# A minibinder against a cyanobacterial HigB family toxin

The binder covered a surface of mixed character, where a positively charged stretch near the target's N-terminus ran beside hydrophobic and aromatic side chains. The target was a type II toxin-antitoxin system HigB family toxin from Cyanophyceae, and the binder was a helical minibinder of 68 residues.

Target sequence: MRIIKKSRIKEYWEKYPDAEASLITWTKFIENQTWNSPTELSASSIFRPDPVKNLVVFNIGGNKYRLITYIDYTNQIIFIRDFLTHAEYEKNKWKNDAWFNS

Starting binder: NASSSSSMTFEIFKRILIRLYEMKGVPAAEAEKYLDERFGADENGEEVADELFNLFSDEEILVAMKAA

Backbone model:
């Protein structure tokens, strides 16, 4: 898959330095994936991708962080929406994203 | 065309960017010519794509993705 606005990932690990190794590994992993559906994606053994309506949530740094994304399976592209601590993720404010119900 | 392989590798990004430029009033043929030059001049097409996408809002990119 291709990542749109890939430089955002660097901004996230600059804010959360303990996420750097995991975010770099996630980037390389995504660039080698060719998922065609949410079912195929959710079968992945690493980063525990979780499709929630129109968004996909990845575990980063074990359970410390969540990466909120949007995936266009037809075009094989992934768009970074947000990067949250576990505590921020549990507040569910990320579900207010305009892309969540679109 | 010394970078045709590189251009083909980023065809989906180029299609989306053409739509984004059209939304700004740039004719598709002019946008395509500019993007072919930009991607053809730089061996690091991911950095070029990132630079160009950062000129547009996330909402604009979503609209262009659905049109591509």
């Amino acid at each position: 898959m291709r990542i749109i606005k890939k430089s955002r990932i660097k901004e996230y690990w600059e804010k959360y330095p303990d996420a750097e190794a995991s975010l770099i590994t996630w980037t390389k992993f995504i660039e080698n994936q060719t998922w065609n559906s949410p079912t195929e994606l959710s079968a992945s053994s690493i980063f525990r991708p979780d499709p929630v309506k129109n968004l996909v949530v990845f575990n980063i740094g074990g359970n410390k962080y969540r990466l909120i994304t949007y995936i266009d399976y037809t075009n094989q592209i992934i768009f970074i929406r947000d990067f949250l601590t576990h505590a921020e993720y549990e507040k569910n404010k990320w579900k207010n994203d305009a892309w969540f119900n679109s | 065309n010394a970078s045709s392989s590189s251009s083909m590798t980023f065809e989906i990004f180029k299609r989306i960017l053409i739509r984004l430029y059209e939304m700004k009033g740039v004719p598709a043929a002019e946008a395509e010519k500019y993007l072919d030059e930009r991607f053809g001049a730089d061996e690091n097409g991911e950095e070029v794509a990132d630079e160009l996408f950062n000129l547009f809002s996330d909402e604009e990119i979503l609209v262009a993705m659905k049109a591509a």

All structures and outcomes here are a model's predictions, plausible but unverified by experiment.

At the start, binder helix 1 lay against the target's Arg2, Ile4, Asn75 and Ile77. Helix 3 ran along target residues 2 to 7, while helix 4 reached from Lys5 and Arg8 across to Tyr70, Phe79, Arg81 and Trp99. Each candidate was built from, and compared with, the best design so far, called the working design.

## The polar rim and the N-terminal loop

The first candidate combined T9E, S57D and E59D, and tighter binding was computed. The binder's shorter Asp59 hydrogen-bonded to the target's Trp99, which Glu59 had only grazed. Binder Glu9 lost the backbone hydrogen bond that Thr9 had made to target Arg2, and position 57 stayed marginal. The Trp99 bond was a plausible source of the gain, though no edit was tested alone. All three entered the working design.

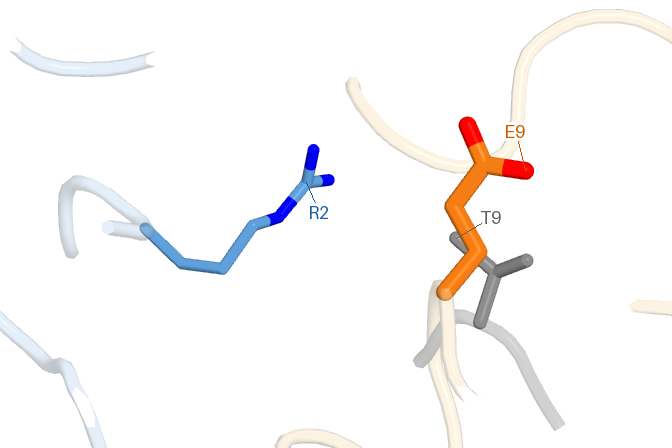
T9E beside target Arg2, with the old side chain gray, the new one orange and target residues blue. The close-ups each come from a single predicted structure, whose polar contacts are dashed; the text goes by what most predictions agree on, which may be fewer bonds.

N54D with D59Q appeared, in the model, to compromise binding. Binder Asn54 had packed against target Lys5, but Asp54 hardly reached it despite their opposite charges. Binder Gln59 gave up the hydrogen bond to target Trp99, perhaps because it was too long. The pair was dropped.

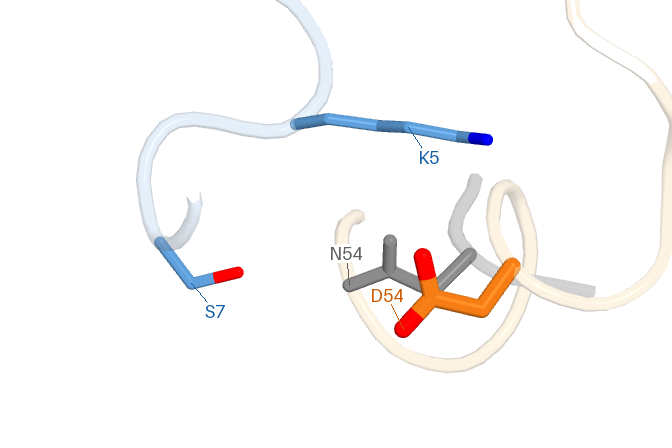
N54D with target Lys5 and Ser7.

With S4D, recognition of the target was predicted to continue essentially unaltered. Neither serine nor aspartate at this binder loop position held a steady contact. Binder Glu9 gained a salt bridge to target Arg2 without evident benefit, and the edit was not kept.

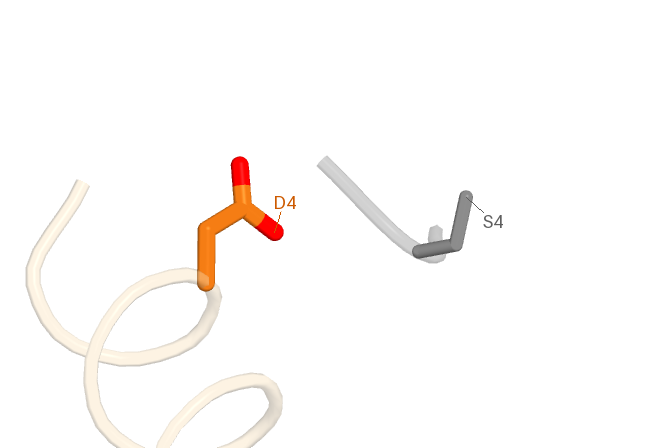
S4D, with the old binder laid onto the new pose and no target residue close enough to draw.

## The hydrophobic center and its acidic neighbors

F13Y with D57K gave a far worse predicted binder, for which no reliable complex emerged. Binder Phe13 had rested on the target's Arg2, Ile4 and Ile77, a largely nonpolar pocket that might not accommodate a hydroxyl. Binder Lys57 also put a positive charge near target Lys5. Either could have been responsible, and neither was kept.

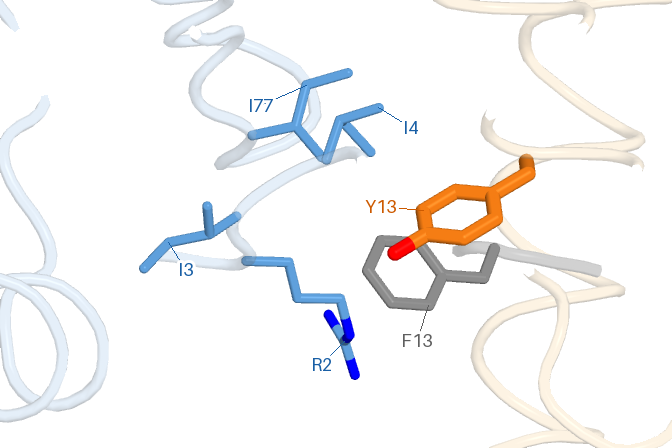
F13Y among target Arg2, Ile3, Ile4 and Ile77.

For N54Y with D58T, much weaker binding was computed, and the model could not place the binder with confidence. Binder Asp58 had formed salt bridges with the target's Lys5, Arg8 and Arg81, which neutral threonine could not replace. A bulky tyrosine at binder position 54, beside target Lys5, may have added to the damage. Both were discarded.

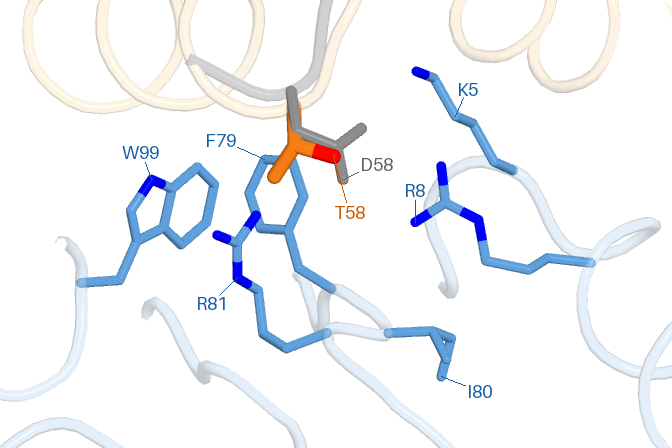
D58T, laid onto the earlier pose, with target Lys5, Arg8, Phe79, Ile80, Arg81 and Trp99.

F13D with D50H appeared to weaken modelled binding. Binder Asp13 made a salt bridge with target Arg2 but abandoned Ile4 and Ile77. Binder His50 still hydrogen-bonded to target Ser7, but lost the bonds Asp50 had made to the backbone of Lys6 and Ser7. The new charge pair apparently did not repay these losses, so the working design stood.

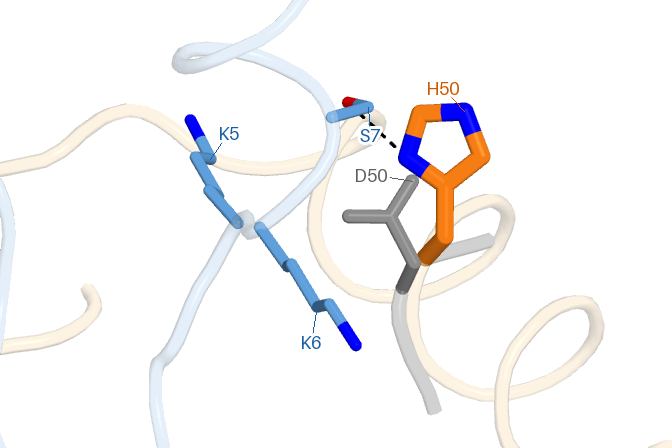
D50H with target Lys5, Lys6 and Ser7.

## The chain ends and helix 4

With A2P and A68V, recognition was expected to improve. Binder Pro2 made no steady contact, and Val68 merely brushed target Asn75. Binder Glu9 gained its salt bridge to target Arg2, but that had also happened with the neutral S4D, so the contacts did not explain the result. Both edits were carried forward.

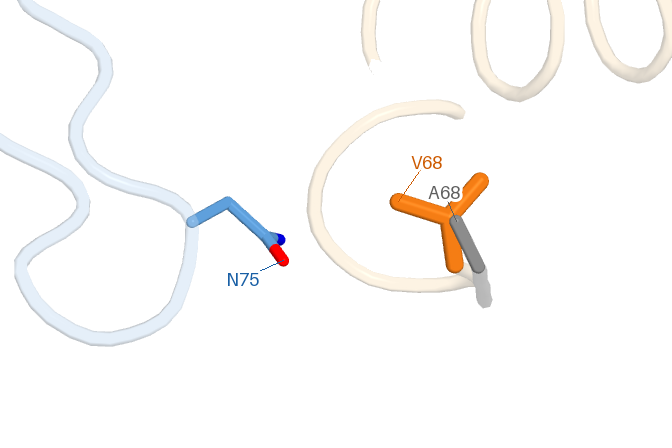
A68V near target Asn75.

L62Y alone gave a better predicted binder. Like the leucine before it, binder Tyr62 packed against the target's Tyr70 and Trp99, and it added a hydrogen bond to Ser102. Several contacts shifted elsewhere, but a broad ring with a polar tip plausibly suited this aromatic patch. It joined the working design.

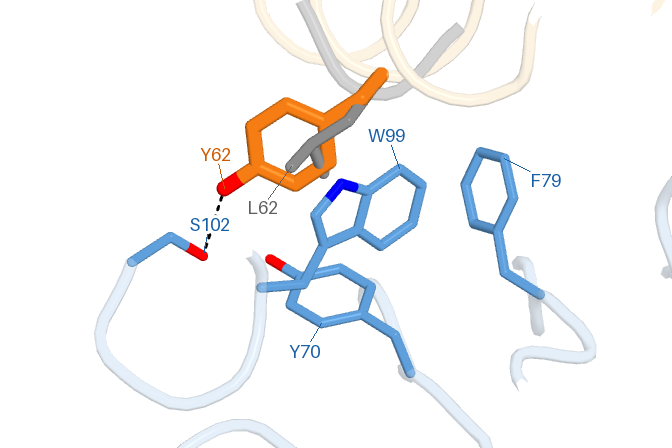
L62Y with target Tyr70, Phe79, Trp99 and Ser102.

## Helix 1 and the surface around target Arg2

For F13Y with D59P, far weaker binding was computed, with no trustworthy pose. The binder's Tyr13 again brought a hydroxyl to the pocket by target Ile4 and Ile77. Proline at binder position 59 removed the side chain that hydrogen-bonded to target Trp99 and might have distorted helix 4. Neither was adopted.

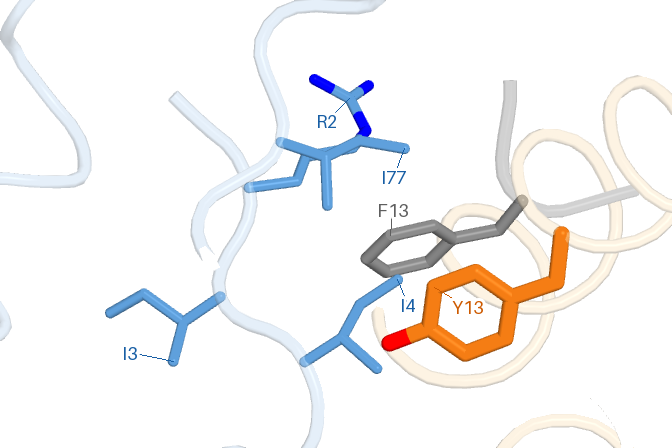
F13Y with target Arg2, Ile3, Ile4 and Ile77.

Together, E9R, F10I and I16S appeared to compromise predicted binding severely. Binder Arg9 sat close to the like-charged target Arg2, while Ile10 and Ser16 made no steady contact. Binder Ile12 also came away from target Asn75 and Ile77, and binder Phe13 from target Ile4, suggesting that helix 1 had loosened. The set was rejected.

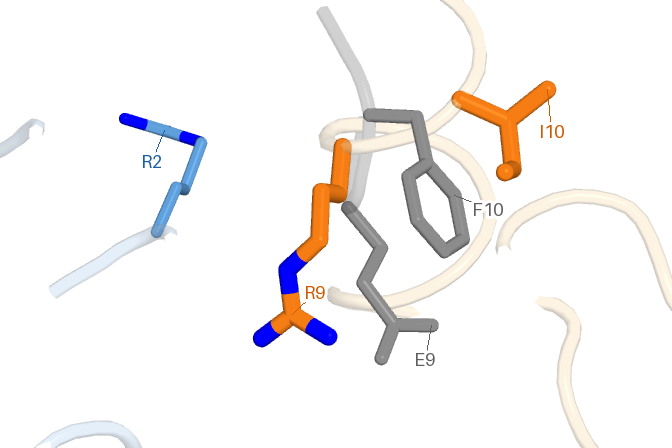
E9R and F10I beside target Arg2.

With E9W, E46Y and D50L, recognition was predicted to deteriorate sharply. Binder Trp9 packed against target Arg2 and Gln76, but Tyr46 lost the salt bridge from Glu46 to Arg2. Binder Leu50 could not reproduce the hydrogen bonds from Asp50 to target Lys6 and Ser7. Bulk seemed a poor substitute for those polar links, and none of the edits was kept.

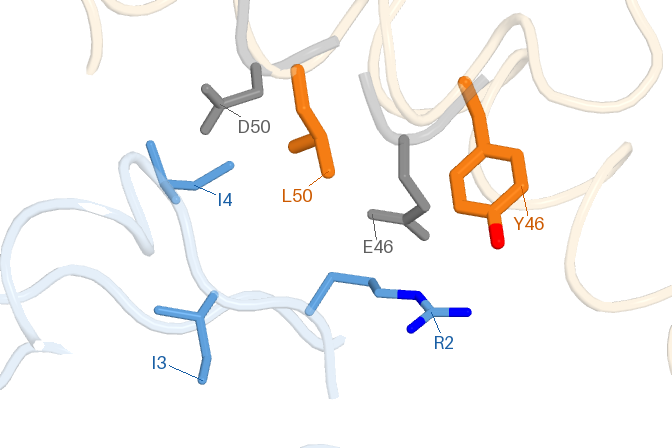
D50L and E46Y with target Arg2, Ile3 and Ile4, the old binder laid onto the new pose.

S5L, I12F and D57Y together gave a better predicted binder. Binder Leu5 packed against target Arg2, which Ser5 had not steadily reached, and binder Glu9 regained its salt bridge there. Binder Phe12 covered target Asn75 and Ile77 as isoleucine had, perhaps more fully, while Tyr57 remained peripheral. Credit could not be divided, and all three passed into the working design.

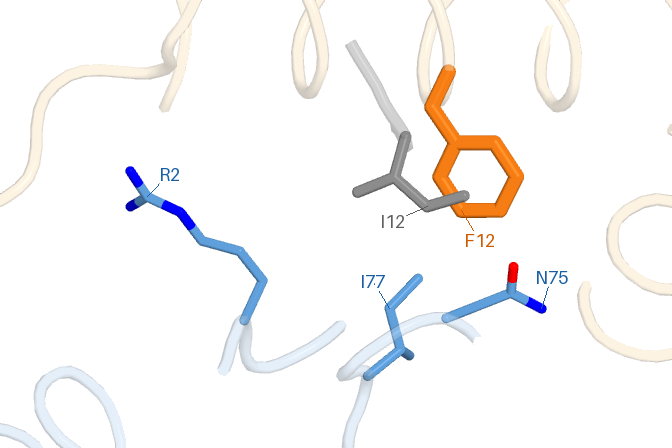
I12F with target Arg2, Asn75 and Ile77.

## The aromatic patch and the basic cluster

For Y57S, E60D and Y62L, much weaker binding was computed. Binder positions 57 and 60 had little or no contact either way. Binder Tyr62 had by then been hydrogen-bonding to target Tyr70 and packing against Tyr70, Phe79 and Trp99, whereas Leu62 met only Arg81 and Trp99. Given the earlier result for L62Y alone, this reversal probably contributed. The candidate was set aside.

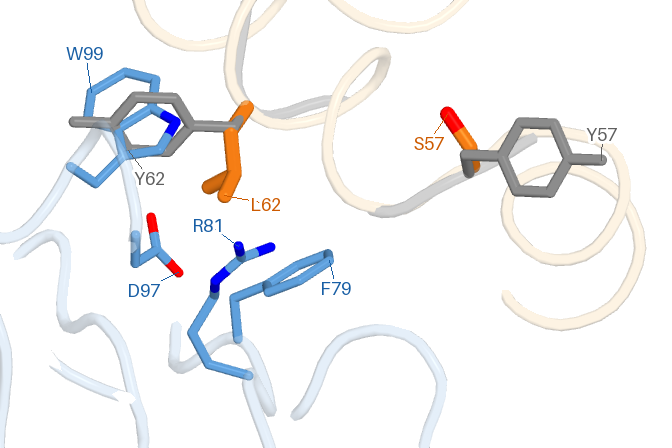
Y62L and Y57S with target Phe79, Arg81, Asp97 and Trp99, the old binder laid onto the new pose.

D58L alone appeared to damage modelled binding badly, leaving no dependable pose. Leucine could in principle have packed against the target's Phe79 and Trp99, as binder Asp58 did, but it offered no charge to Lys5, Arg8 and Arg81. Together with the threonine candidate, this suggested that the site needed its carboxylate. Asp58 stayed.

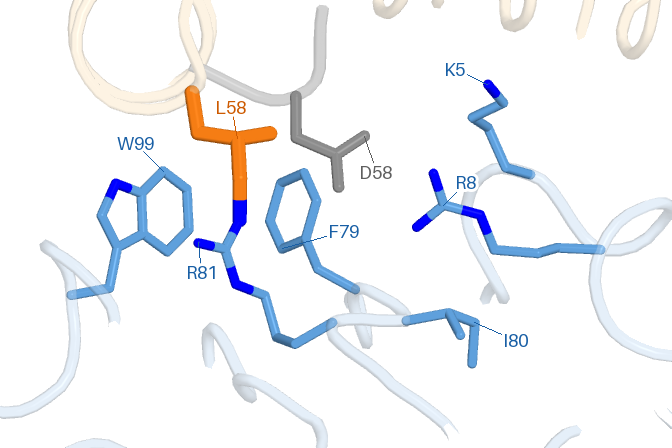
D58L with target Lys5, Arg8, Phe79, Ile80, Arg81 and Trp99.

## Where helices 1 and 3 met the target

With F12E, recognition was expected to deteriorate greatly, and the model settled on no convincing complex. Binder Phe12 had lain against target Asn75 and Ile77. Isoleucine had also served there, so the position seemed to need a hydrophobic side chain, and burying a charge against Ile77 was probably costly. Phe12 was retained.

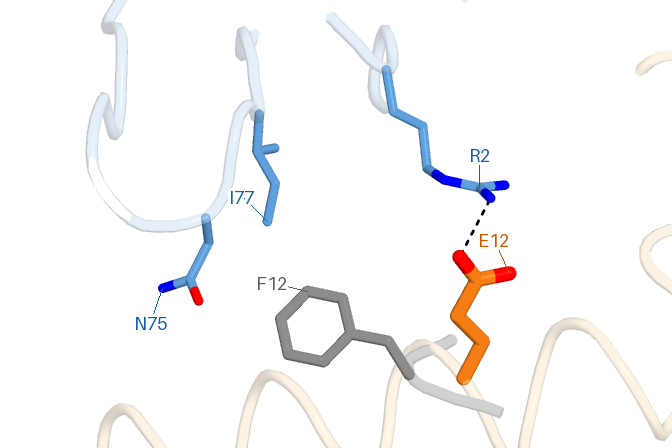
F12E with target Arg2, Asn75 and Ile77.

S4N with F10L gave a better predicted binder. Binder Asn4 lost the backbone hydrogen bond that Ser4 had made to target Arg2, and position 10 had no steady contact before or after. Binder Glu46 also lost its salt bridge to target Arg2. These contacts offered no explanation for the gain, but both edits entered the working design.

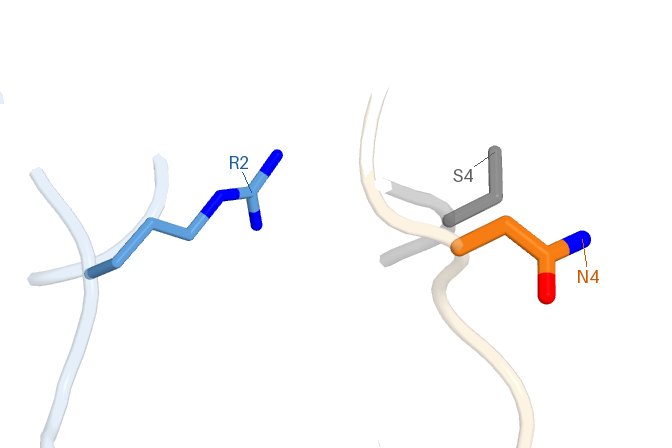
S4N beside target Arg2.

For E46L with F53Y, far weaker binding was computed. Binder Leu46 packed against target Arg2 and removed a negative charge near Glu31, but gave up the salt bridge to Lys6. Binder Tyr53 left target Ile4, where Phe53 had packed, and binder Ile61 lost that contact too. Either the missing charge or the added hydroxyl could have mattered, and both edits were dropped.

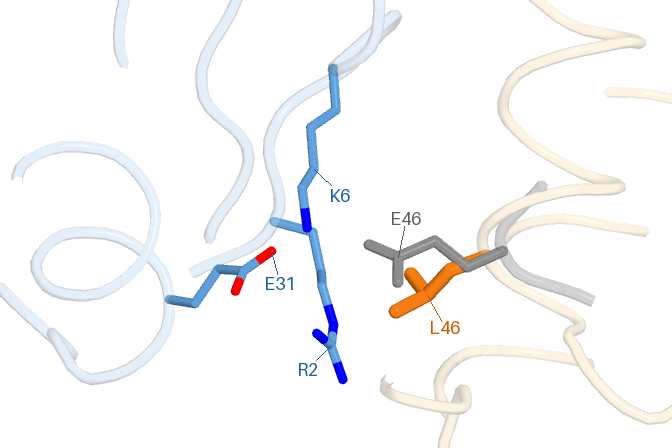
E46L with target Arg2, Lys6 and Glu31.

F13Y, E46R and F53Y together appeared to compromise predicted binding severely. Binder Tyr13 kept only target Arg2, losing Ile4 and Ile77, and binder Tyr53 again left Ile4. Binder Arg46 found no steady partner in place of target Lys6. Every candidate containing F13Y had fared much worse in the model, although always alongside other edits. The working design was unchanged.

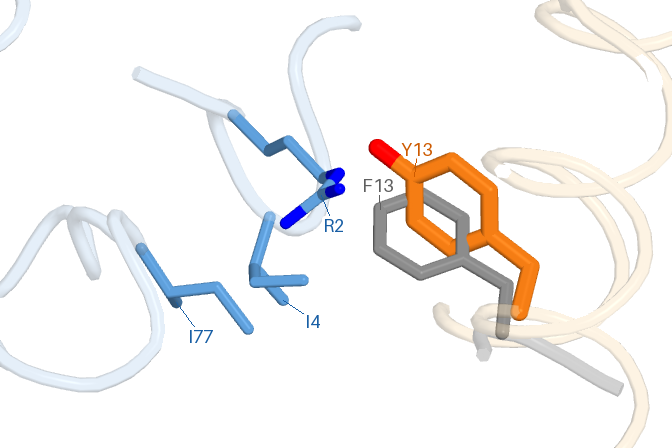
F13Y with target Arg2, Ile4 and Ile77.

## What the target wanted from a binder

The best design overall was the one completed by S4N and F10L. It had a confidently modelled interface and was predicted to bind far better than the start, from which it differed by A2P, S4N, S5L, T9E, F10L, I12F, S57Y, E59D, L62Y and A68V.

Final binder: NPSNLSSMELEFFKRILIRLYEMKGVPAAEAEKYLDERFGADENGEEVADELFNLFYDDEIYVAMKAV

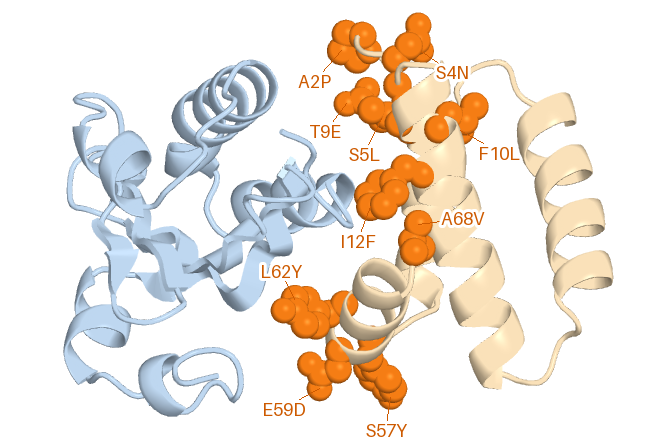
The final complex, with the target pale blue, the binder pale orange and side chains that differ from the start as orange spheres.

The predictions favored acidic binder residues facing the target's basic stretch. The clearest case was Asp58, against target Lys5, Arg8 and Arg81. Support from combined edits extended to binder Asp50 at the backbone of target Lys6 and Ser7, Glu46 by Lys6, and Glu9 by Arg2.

They also favored hydrophobic cover for the target's Ile4, Ile77 and Phe79, supplied by binder Phe12, Phe13, Phe53, Ile61 and Met65, though the last two were never varied. At the target's Tyr70 and Trp99, binder tyrosine was preferred over leucine at position 62, with Asp59 hydrogen-bonding to Trp99 alongside.

The clearest things to avoid in the binder were a hydrophobic replacement for Asp58 and an acidic one for Phe12. Less certainly, since these edits never came alone, the predictions disfavored tyrosine at 13 or 53, loss of the carboxylates at 46 and 50, and positive charge facing the target's basic residues.